# Reading a Nanobody Interface, One Change at a Time

The surface this binder covers is made of helices joined by loops. Greasy and aromatic side chains share it with polar and charged ones, so a binder needs both close packing and well-placed polar groups. The target is a DUF6980 domain-containing protein from Gammaproteobacteria, and the binder is a nanobody, which makes contact mainly through three loops, CDR1 to CDR3.

Every structure and every effect here is computed: a structure prediction model judges each interface, and nothing is measured in a laboratory.

Target sequence: MNCSDFKKYWIEGDINDLDADLQEKVLDHFHSCEACSDAALAATLENRGVKVCDYPCVHMAQYAEFYCEQHPDAKDCHDAVIHYDEVFDEYSIPHGDGASQMTIKNCPWCGTKLPASKRDLWFSKLESLGFDDPWDQEIPKEFKSKLWRQHS

Starting binder sequence: QVQLQESGGGLVQAGGSLRLSCAASEHVFGINSMGWFRQAPGKEREFVAAINWLYDITYYADSVKGRFTISRDNAKRTQYLQMSSLKPEDTAVYYCAAGLSFLISPDPEYYSYWGQGTQVTVSS

This is the structural model for those sequences.
């Protein structure tokens, strides 16, 4: 089975409608082709309302959008292996039961380079606006989200 | 460590129905697939059905397709095998299994966690 056939049966079709022999061939290709498995994951995430193109790769889209019904706060969930901080545009791995964060520079699954932290820029812009202790000051609302780094 | 516990087995007449349940003791990172296998006396363990809830895929052995339905309740960490139109050849010990991969496979090698089994006996 080639990638074009896989796209037809999984991406454009419904794998659950296939007979068992054809379904097995589609699954064999899925397990052996990284490009097709990434495309299948992207399609799955898009169908659930995730805008995959907003992320550096499909894996960051999957893990940054992770939600556990038993642990609504991701800090309390051991299954939340990637944390994304939208204020600083940082990807990290929680450790010490979420007490600290280890910033990562590349996706550990596909190697895609992740954005550099905007943390130093955030402090610099706030200082230029008169906020030299932003943790103890009432800073502008846009600096509490990604809006401060969006100038369009 | 995750433990799987099957329930719902028993004795049923041919043409009857049973629902098997498999509950997991805890959530385990990376488990997105679970399956059912069965073993009759003197036979090899055979694949029955599997479900992957990341990709919403179900897969059935030909011998049970159309008669058995696999489903999952994510909130309860429980999967179900609804068995209908049961035949004497469906008599076996049924095992629930869970994989640490995103794969759906009839190969038992891909499943790392196994239940102890529940007996299903279909009488004529």
């Amino acid at each position: 089975m080639n990638c074009s056939d896989f796209k037809k049966y999984w991406i454009e079709g419904d794998i659950n409608d296939l007979d068992a022999d054809l379904q097995e061939k589609v699954l064999d290709h899925f397990h052996s082709c990284e490009a097709c498995s990434d495309a299948a994951l992207a399609a799955t995430l898009e169908n659930r309302g995730v805008k995959v193109c907003d992320y550096p790769c499909v894996h960051m889209a999957q893990y940054a959008e992770f939600y556990c019904e038993q642990h609504p706060d991701a800090k309390d969930c051991h299954d939340a292996v990637i944390h994304y901080d939208e204020v600083f545009d940082e990807y990290s791995i929680p450790h010490g039961d979420g007490a600290s964060q280890m910033t990562i520079k590349n996706c550990p699954w596909c190697g895609t380079k992740l954005p550099a932290s905007k943390r130093d820029l955030w402090f610099s812009k706030l200082e230029s606006l008169g906020f030299d202790d932003p943790w103890d000051q009432e800073i502008p609302k846009e600096f509490k989200s990604k809006l401060w780094r969006q100038h369009s | 460590q995750v433990q799987l516990q099957e329930s719902g087995g028993g004795l049923v007449q041919a043409g009857g129905s049973l629902r098997l349940s498999c509950a997991a003791s805890e959530h385990v990172f990376g488990i997105n697939s679970m399956g059912w296998f069965r073993q009759a006396p003197g036979k090899e363990r055979e694949f029955v059905a599997a479900i992957n809830w990341l990709y919403d895929i179900t897969y059935y052995a030909d011998s049970v397709k159309g008669r058995f339905t696999i489903s999952r309740d994510n909130a309860k960490r429980t999967q179900y095998l609804q068995m209908s139109s049961l035949k004497p050849e469906d008599t076996a010990v049924y095992y629930c299994a869970a994989g640490l991969s995103f794969l759906i496979s009839p190969d038992p090698e891909y499943y790392s966690y196994w239940g102890q089994g529940t007996q299903v006996t279909v009488s004529s």

Residues are numbered sequentially along each chain. In the starting model, CDR2 lies at the center. Binder Tyr55 packs against target Trp10, Phe30, Ala40 and Leu41, Ile57 against Trp10 and Ile15, and Tyr59 against Ala20 and Gln23. Binder Asp56 forms a salt bridge with target Arg48. CDR1 reaches target Asp79 through His27, while CDR3 rests Phe102, Leu103 and Ile104 on target Phe30, His31 and Leu27.

## Ile57 to Val

How would binding to the target shift if the binder took on Ile57 to Val in CDR2?

Prediction: it would probably strengthen, so Val57 is carried forward. Both the old and the new side chain pack on target Trp10 and Ile15. Valine is slightly smaller and still greasy, which may suit this spot, but the contacts alone don't explain the gain.

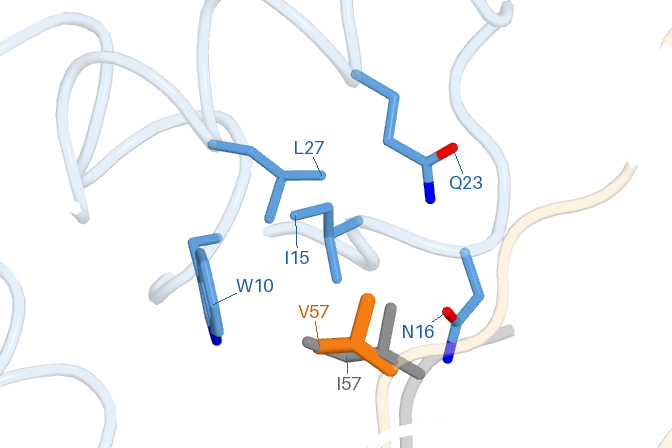
Ile57 to Val near target Trp10, Ile15, Asn16, Gln23 and Leu27, with the old side chain gray, the new one orange and the target blue. These views use one predicted model apiece and draw its polar contacts as dashes; a bond that most other predictions lack is treated as absent in the text.

## Tyr55 to Phe, Val57 to Gly, Phe102 to Asn

If we make these two CDR2 changes and one CDR3 change together, do we lose affinity?

Prediction: yes, affinity falls sharply, and the best design so far stays. Tyr55 and Val57 had packed on the greasy patch around target Trp10, while Phe102 only grazed His31. The model finds no reliable pose for the candidate. Glycine has no side chain to replace valine's packing, a likely contributor, though the changes aren't separated.

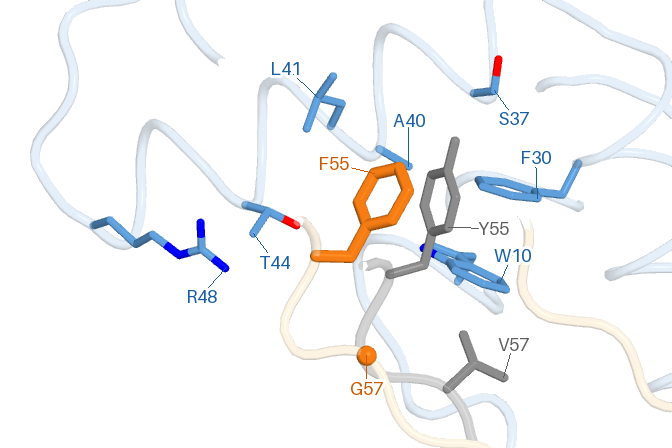
Tyr55 to Phe and Val57 to Gly, near target Trp10, Phe30, Ser37, Ala40, Leu41, Thr44 and Arg48.

## Asp56 to Gly, Phe102 to Leu

If the binder carried Asp56 to Gly in CDR2 and Phe102 to Leu in CDR3, would its binding to the target get stronger?

Prediction: no, it would weaken greatly, and neither change is kept. Asp56 had a backbone hydrogen bond to target Asn16, and Phe102 lightly touched His31. The new contacts can't be read with confidence. Glycine removes a negative charge close to target Arg48, which may hurt, but the pair can't be untangled.

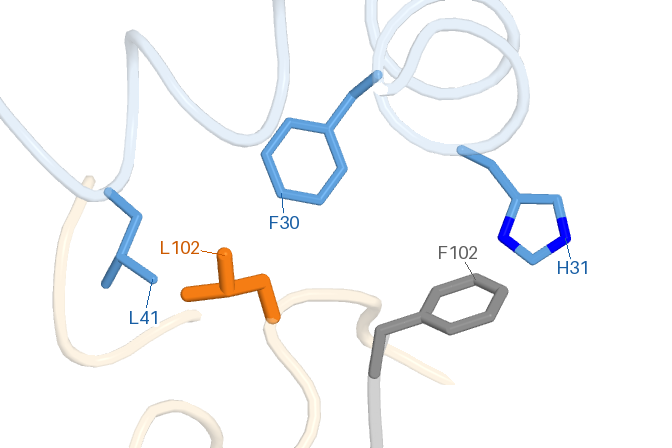
Phe102 to Leu, near target Phe30, His31 and Leu41.

## Phe29 to Trp, Tyr55 to Lys, Tyr59 to Ala

True or false: relative to the best design so far, this trio, one change in CDR1 and two in CDR2, would favor binding to the target.

Prediction: false; it would strongly disfavor binding, so the trio is dropped. Phe29 had only brushed target Tyr63 and Asp79, but Tyr55 packed on Trp10, Phe30, Ala40 and Leu41, and Tyr59 on Ala20 and Gln23. No dependable pose replaces them. Lysine probably suits that greasy patch poorly because it is charged.

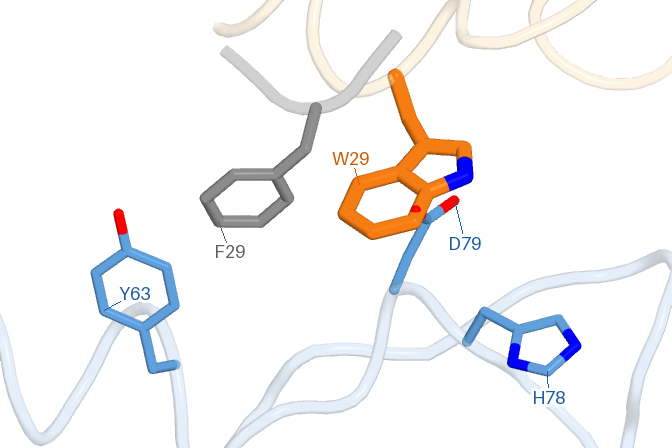
Phe29 to Trp, laid onto the earlier design's pose, near target Tyr63, His78 and Asp79.

## Phe29 to Leu, Val57 to Ile, Ile104 to Phe

Does this candidate, which also restores the original Ile57, retain less affinity for the target than the best design so far?

Prediction: no, it retains about the same, so Val57 stays. Leu29 moves onto target Val81, and residue 57 still packs on Trp10 and Ile15. In CDR3, Phe104 packs on Leu27 and gains a backbone hydrogen bond to His31, while Thr58 loses a hydrogen bond to Asn16. These gains and losses may offset each other.

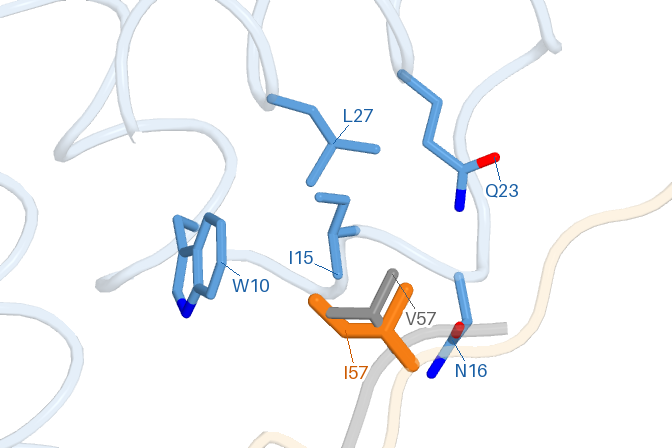
Val57 to Ile, near target Trp10, Ile15, Asn16, Gln23 and Leu27.

## Asp56 to Thr, Thr58 to Arg

How would binding to the target shift if the binder took on both of these CDR2 changes?

Prediction: it would likely weaken by a large margin, and the best design so far stands. Asp56 and Thr58 had both made backbone hydrogen bonds to target Asn16, and Thr58 another to Gln23. The candidate's own contacts are uncertain. Together the changes remove a negative charge and add a positive one near target Arg48, which may cause repulsion.

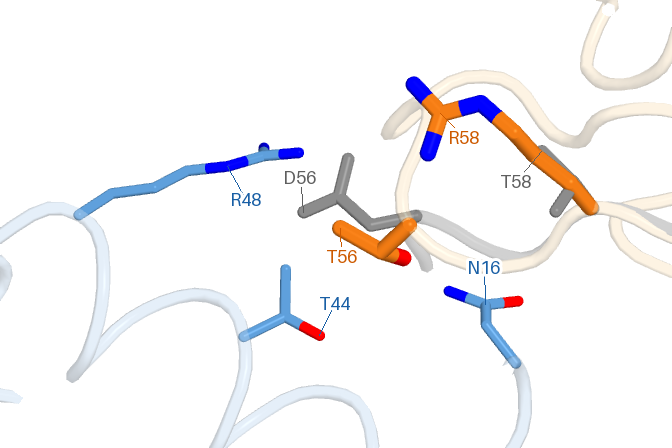
Thr58 to Arg and Asp56 to Thr, laid onto the earlier design's pose, near target Asn16, Thr44 and Arg48.

## Tyr59 to Asp, Phe102 to Leu, Ile104 to Phe

If we make this CDR2 change along with the two in CDR3, do we lose affinity?

Prediction: yes, a great deal, and none of the three is kept. Tyr59 had packed on target Ala20 and Gln23, while Phe102 and Ile104 made only light contact with His31 and Leu27. The model can't place the new interface securely. Aspartate is small and charged, probably a poor stand-in for tyrosine's broad ring.

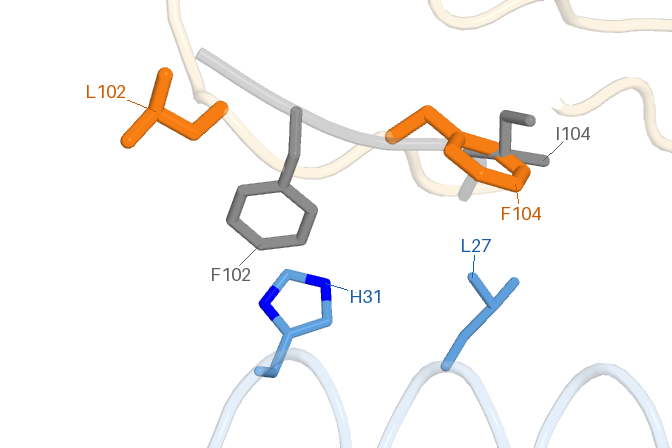
Phe102 to Leu and Ile104 to Phe, laid onto the earlier design's pose, near target Leu27 and His31.

## Leu103 to Tyr

If the binder carried Leu103 to Tyr in CDR3, would its binding to the target get stronger?

Prediction: no, binding would stay about the same, and Leu103 remains. Leucine packs on target His31, whereas tyrosine only skims it. Elsewhere, Leu54 now packs on Gln62 and Ile104 gains a backbone hydrogen bond to His31, which may make up for the thinner contact.

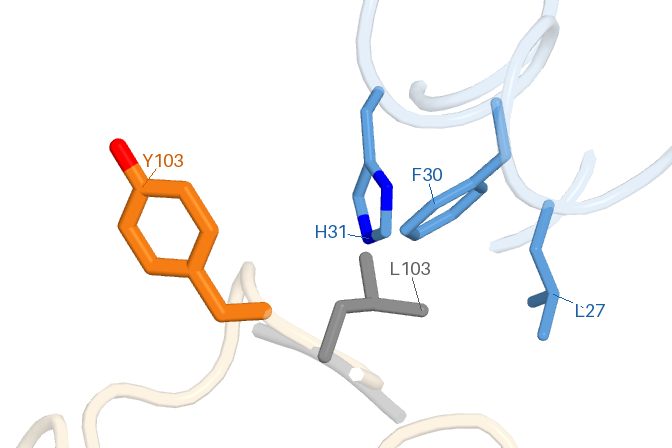
Leu103 to Tyr, near target Leu27, Phe30 and His31.

## Leu54 to Gly, Tyr55 to Ser, Phe102 to Tyr

True or false: relative to the best design so far, these changes in CDR2 and CDR3 would favor binding to the target.

Prediction: false; binding would suffer badly, and the set is discarded. Leu54 had packed on target Leu41, Tyr55 on Trp10, Phe30, Ala40 and Leu41, and Phe102 lightly against His31. What follows is too uncertain to describe. Serine is probably too small to fill tyrosine's place, though the set doesn't isolate it.

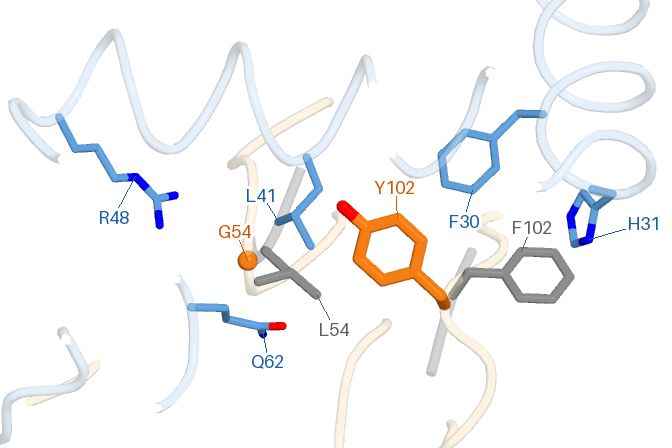
Phe102 to Tyr and Leu54 to Gly, laid onto the earlier design's pose, near target Phe30, His31, Leu41, Arg48 and Gln62.

## Leu103 to Arg

Does the candidate with Leu103 to Arg in CDR3 retain less affinity for the target than the best design so far?

Prediction: no, it retains about the same, so leucine is left in place. Arginine still packs on target His31, perhaps because its side chain is long enough to cover the ring. Nearby, Tyr59 gains packing on Leu27, and Ile104 gains packing on Phe30 and a backbone hydrogen bond to His31.

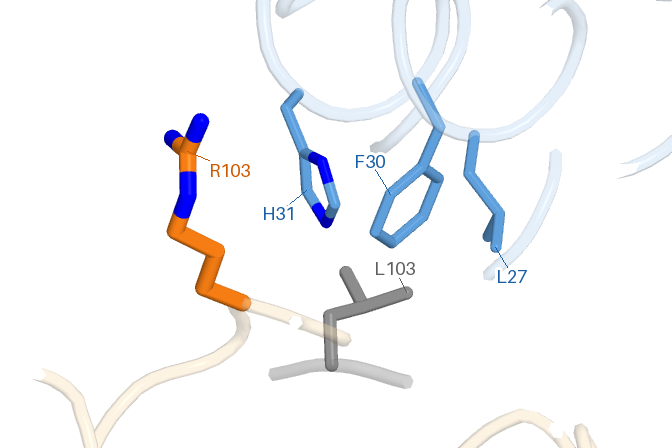
Leu103 to Arg, near target Leu27, Phe30 and His31.

## Trp53 to Glu, Thr58 to Tyr

How would binding to the target shift if the binder took on these two CDR2 changes?

Prediction: it would probably not shift, and neither is adopted. Trp53 had only touched target Arg48; Glu53 makes a backbone hydrogen bond to it. Tyr58 keeps the backbone hydrogen bonds to Asn16 and Gln23 but loses threonine's additional one to Asn16. Keeping the backbone bonds may be what preserves the fit.

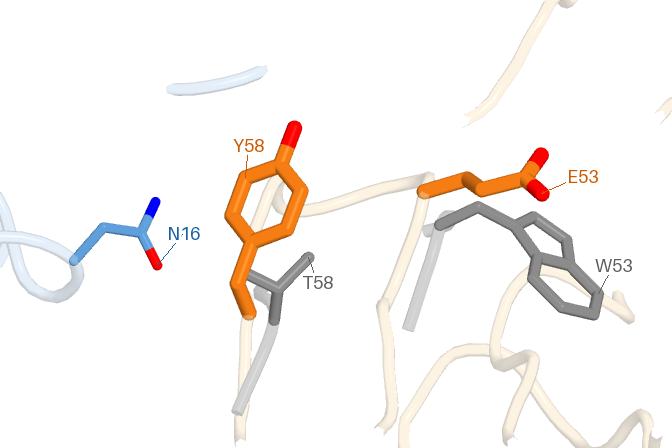
Thr58 to Tyr and Trp53 to Glu, near target Asn16.

## Gly30 to Arg, Leu54 to Ser

If we make this CDR1 change and this CDR2 change together, do we lose affinity?

Prediction: no, we gain it, and both Arg30 and Ser54 join Val57 in the best design so far. Gly30 had no steady contact; Arg30 packs on target Phe66. Leu54 had packed on Leu41, while Ser54 hydrogen-bonds to Gln62, as a polar side chain can. The pose also shifts: Tyr59 now reaches Ile15 and Leu27, but Tyr55 leaves Trp10. Credit can't be divided.

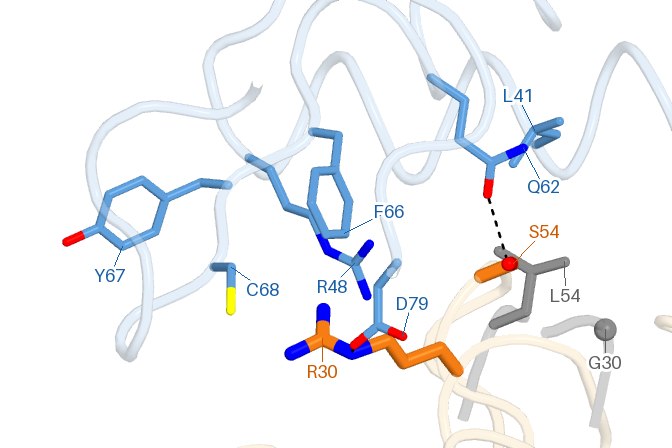
Leu54 to Ser and Gly30 to Arg, near target Leu41, Arg48, Gln62, Phe66, Tyr67, Cys68 and Asp79.

## Tyr55 to Phe, Leu103 to Arg, Ser105 to Gly

If the binder carried this CDR2 change and these two in CDR3, would its binding to the target get stronger?

Prediction: no, it would weaken instead, so the trio is not kept. Phe55 regains target Trp10 but loses a backbone hydrogen bond to Thr44. Arg103 keeps His31 but not Phe30, and residue 105 loses its light touch on His31. Asp56 regains its bond to Asn16. The losses may outweigh the gains, but no single cause stands out.

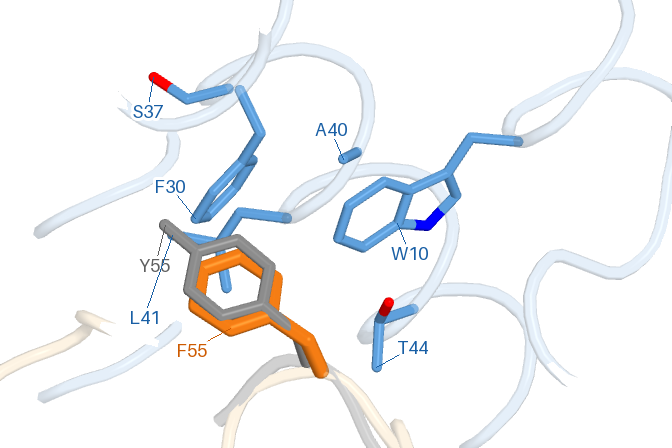
Tyr55 to Phe, near target Trp10, Phe30, Ser37, Ala40, Leu41 and Thr44.

## Phe29 to Pro, Trp53 to Gln, Ser54 to Thr

True or false: relative to the best design so far, this CDR1 change and these two in CDR2 would favor binding to the target.

Prediction: true, and by a wide margin; all three are carried forward. Pro29 barely meets target Asp79. Gln53 keeps the backbone hydrogen bond to Arg48 but not tryptophan's packing, and Thr54 trades a bond to Gln62 for a backbone one to Arg48. Arg30 gains a backbone hydrogen bond to Asp79. These modest differences don't explain so large a gain.

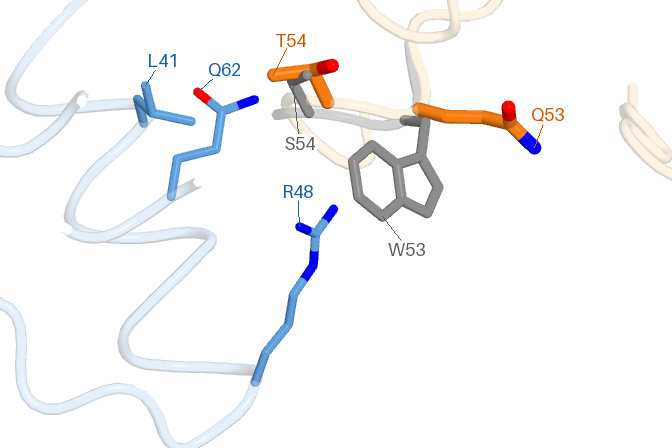
Ser54 to Thr and Trp53 to Gln, near target Leu41, Arg48 and Gln62.

## Thr58 to Ile, Phe102 to Leu

Does the candidate with this CDR2 change and this CDR3 change retain less affinity for the target than the best design so far?

Prediction: yes, it retains far less, and both are rejected. Ile58 keeps its backbone hydrogen bond to target Asn16 and adds one to Gln23, but Leu102 only grazes Phe30, where phenylalanine packed. Arg30 also loses its salt bridge with Asp79. Losing that pairing of opposite charges may contribute.

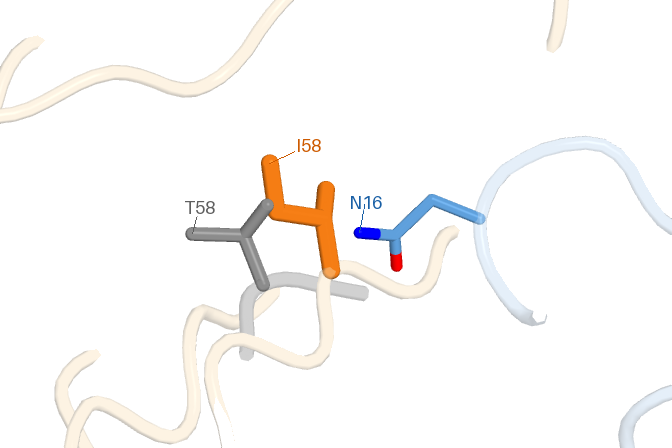
Thr58 to Ile, near target Asn16.

## Tyr110 to Ser

How would binding to the target shift if the binder took on Tyr110 to Ser in CDR3?

Prediction: it would likely weaken, so Tyr110 stays. Tyrosine packs on target His31, and serine makes no steady contact at all. Because this change stands alone, the effect belongs to it; serine is probably too small to replace the aromatic ring.

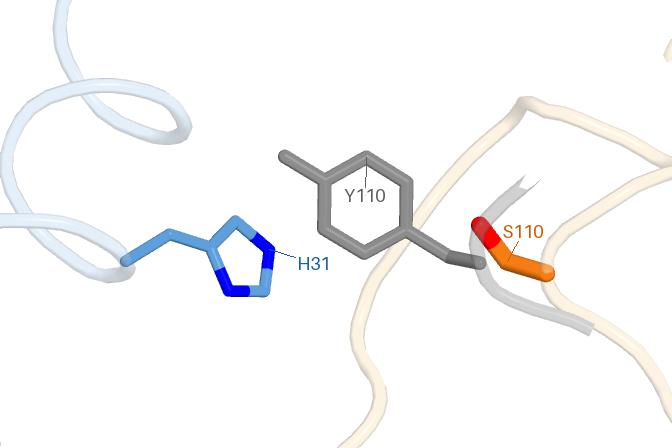
Tyr110 to Ser, near target His31.

## Thr54 to Leu, Ser105 to Ala, Pro106 to Arg

If we make this CDR2 change and these two in CDR3, do we lose affinity?

Prediction: yes, heavily, and none is adopted. Leu54 packs on target Leu41 and Gln62 but gives up the backbone hydrogen bond to Arg48. Arg106 even forms salt bridges with Glu24 and Asp28. Yet Tyr59 loses Ile15, and Lys65 loses its hydrogen bond to the backbone of Asn16. New contacts evidently don't guarantee a gain; those losses may matter more.

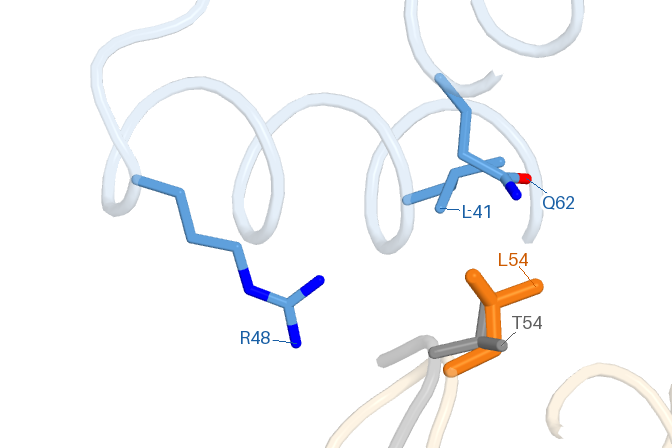
Thr54 to Leu, near target Leu41, Arg48 and Gln62.

## Val57 to Phe, Tyr59 to Thr, Tyr110 to Phe

If the binder carried these two CDR2 changes and this one in CDR3, would its binding to the target get stronger?

Prediction: no, it would weaken severely, and the best design so far is unchanged. Val57 had packed on target Trp10, Tyr59 on Ile15, Gln23 and Leu27, and Tyr110 on His31. The model offers no trustworthy replacement pose. Threonine probably can't span what tyrosine covered, but the three effects remain mixed.

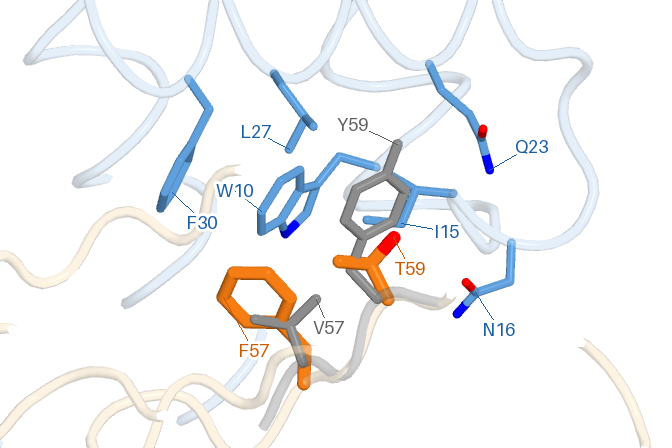
Val57 to Phe and Tyr59 to Thr, laid onto the earlier design's pose, near target Trp10, Ile15, Asn16, Gln23, Leu27 and Phe30.

## The overall best

The overall best design carries Pro29, Arg30, Gln53, Thr54 and Val57, and is predicted to bind far better than the start.

Final binder sequence: QVQLQESGGGLVQAGGSLRLSCAASEHVPRINSMGWFRQAPGKEREFVAAINQTYDVTYYADSVKGRFTISRDNAKRTQYLQMSSLKPEDTAVYYCAAGLSFLISPDPEYYSYWGQGTQVTVSS

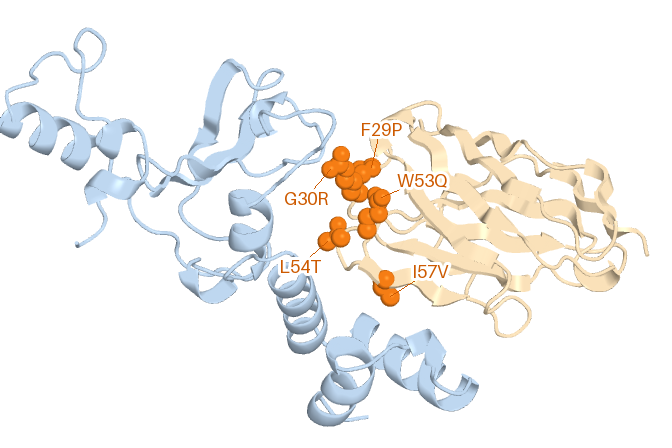
The whole final complex, with the target pale blue, the binder pale orange and the side chains that differ from the start shown as orange spheres.

## What this target wants from a binder

The predictions favor aromatic side chains at the center. Tyr55 covers target Phe30, Ala40 and Leu41, and Tyr59 covers Ile15, Gln23 and Leu27. Every candidate that replaces either is predicted to be weaker, though always with other changes present. Tyr110 has the clearest support, since its change to serine was tried alone. Phe102 also looks worth keeping, with the same doubt about combinations.

At position 57, a modest greasy side chain fits best: valine improves on isoleucine when tested alone, while glycine and phenylalanine appear only in losing sets. Asp56 seems worth keeping for its negative charge beside target Arg48. Position 58 mainly offers backbone hydrogen bonds; tyrosine is tolerated there alongside Glu53.

At the edges, polar character pays. Arg30 pairs with target Asp79, and serine or threonine at 54 appears in the improving sets, as does glutamine at 53, though none is isolated. Position 103 is forgiving: tyrosine and arginine each leave predicted binding about level.

What to avoid is shrinking the central aromatics, placing charge in the greasy patch, or trusting a new contact, even a salt bridge, without checking what the rest of the interface gives up.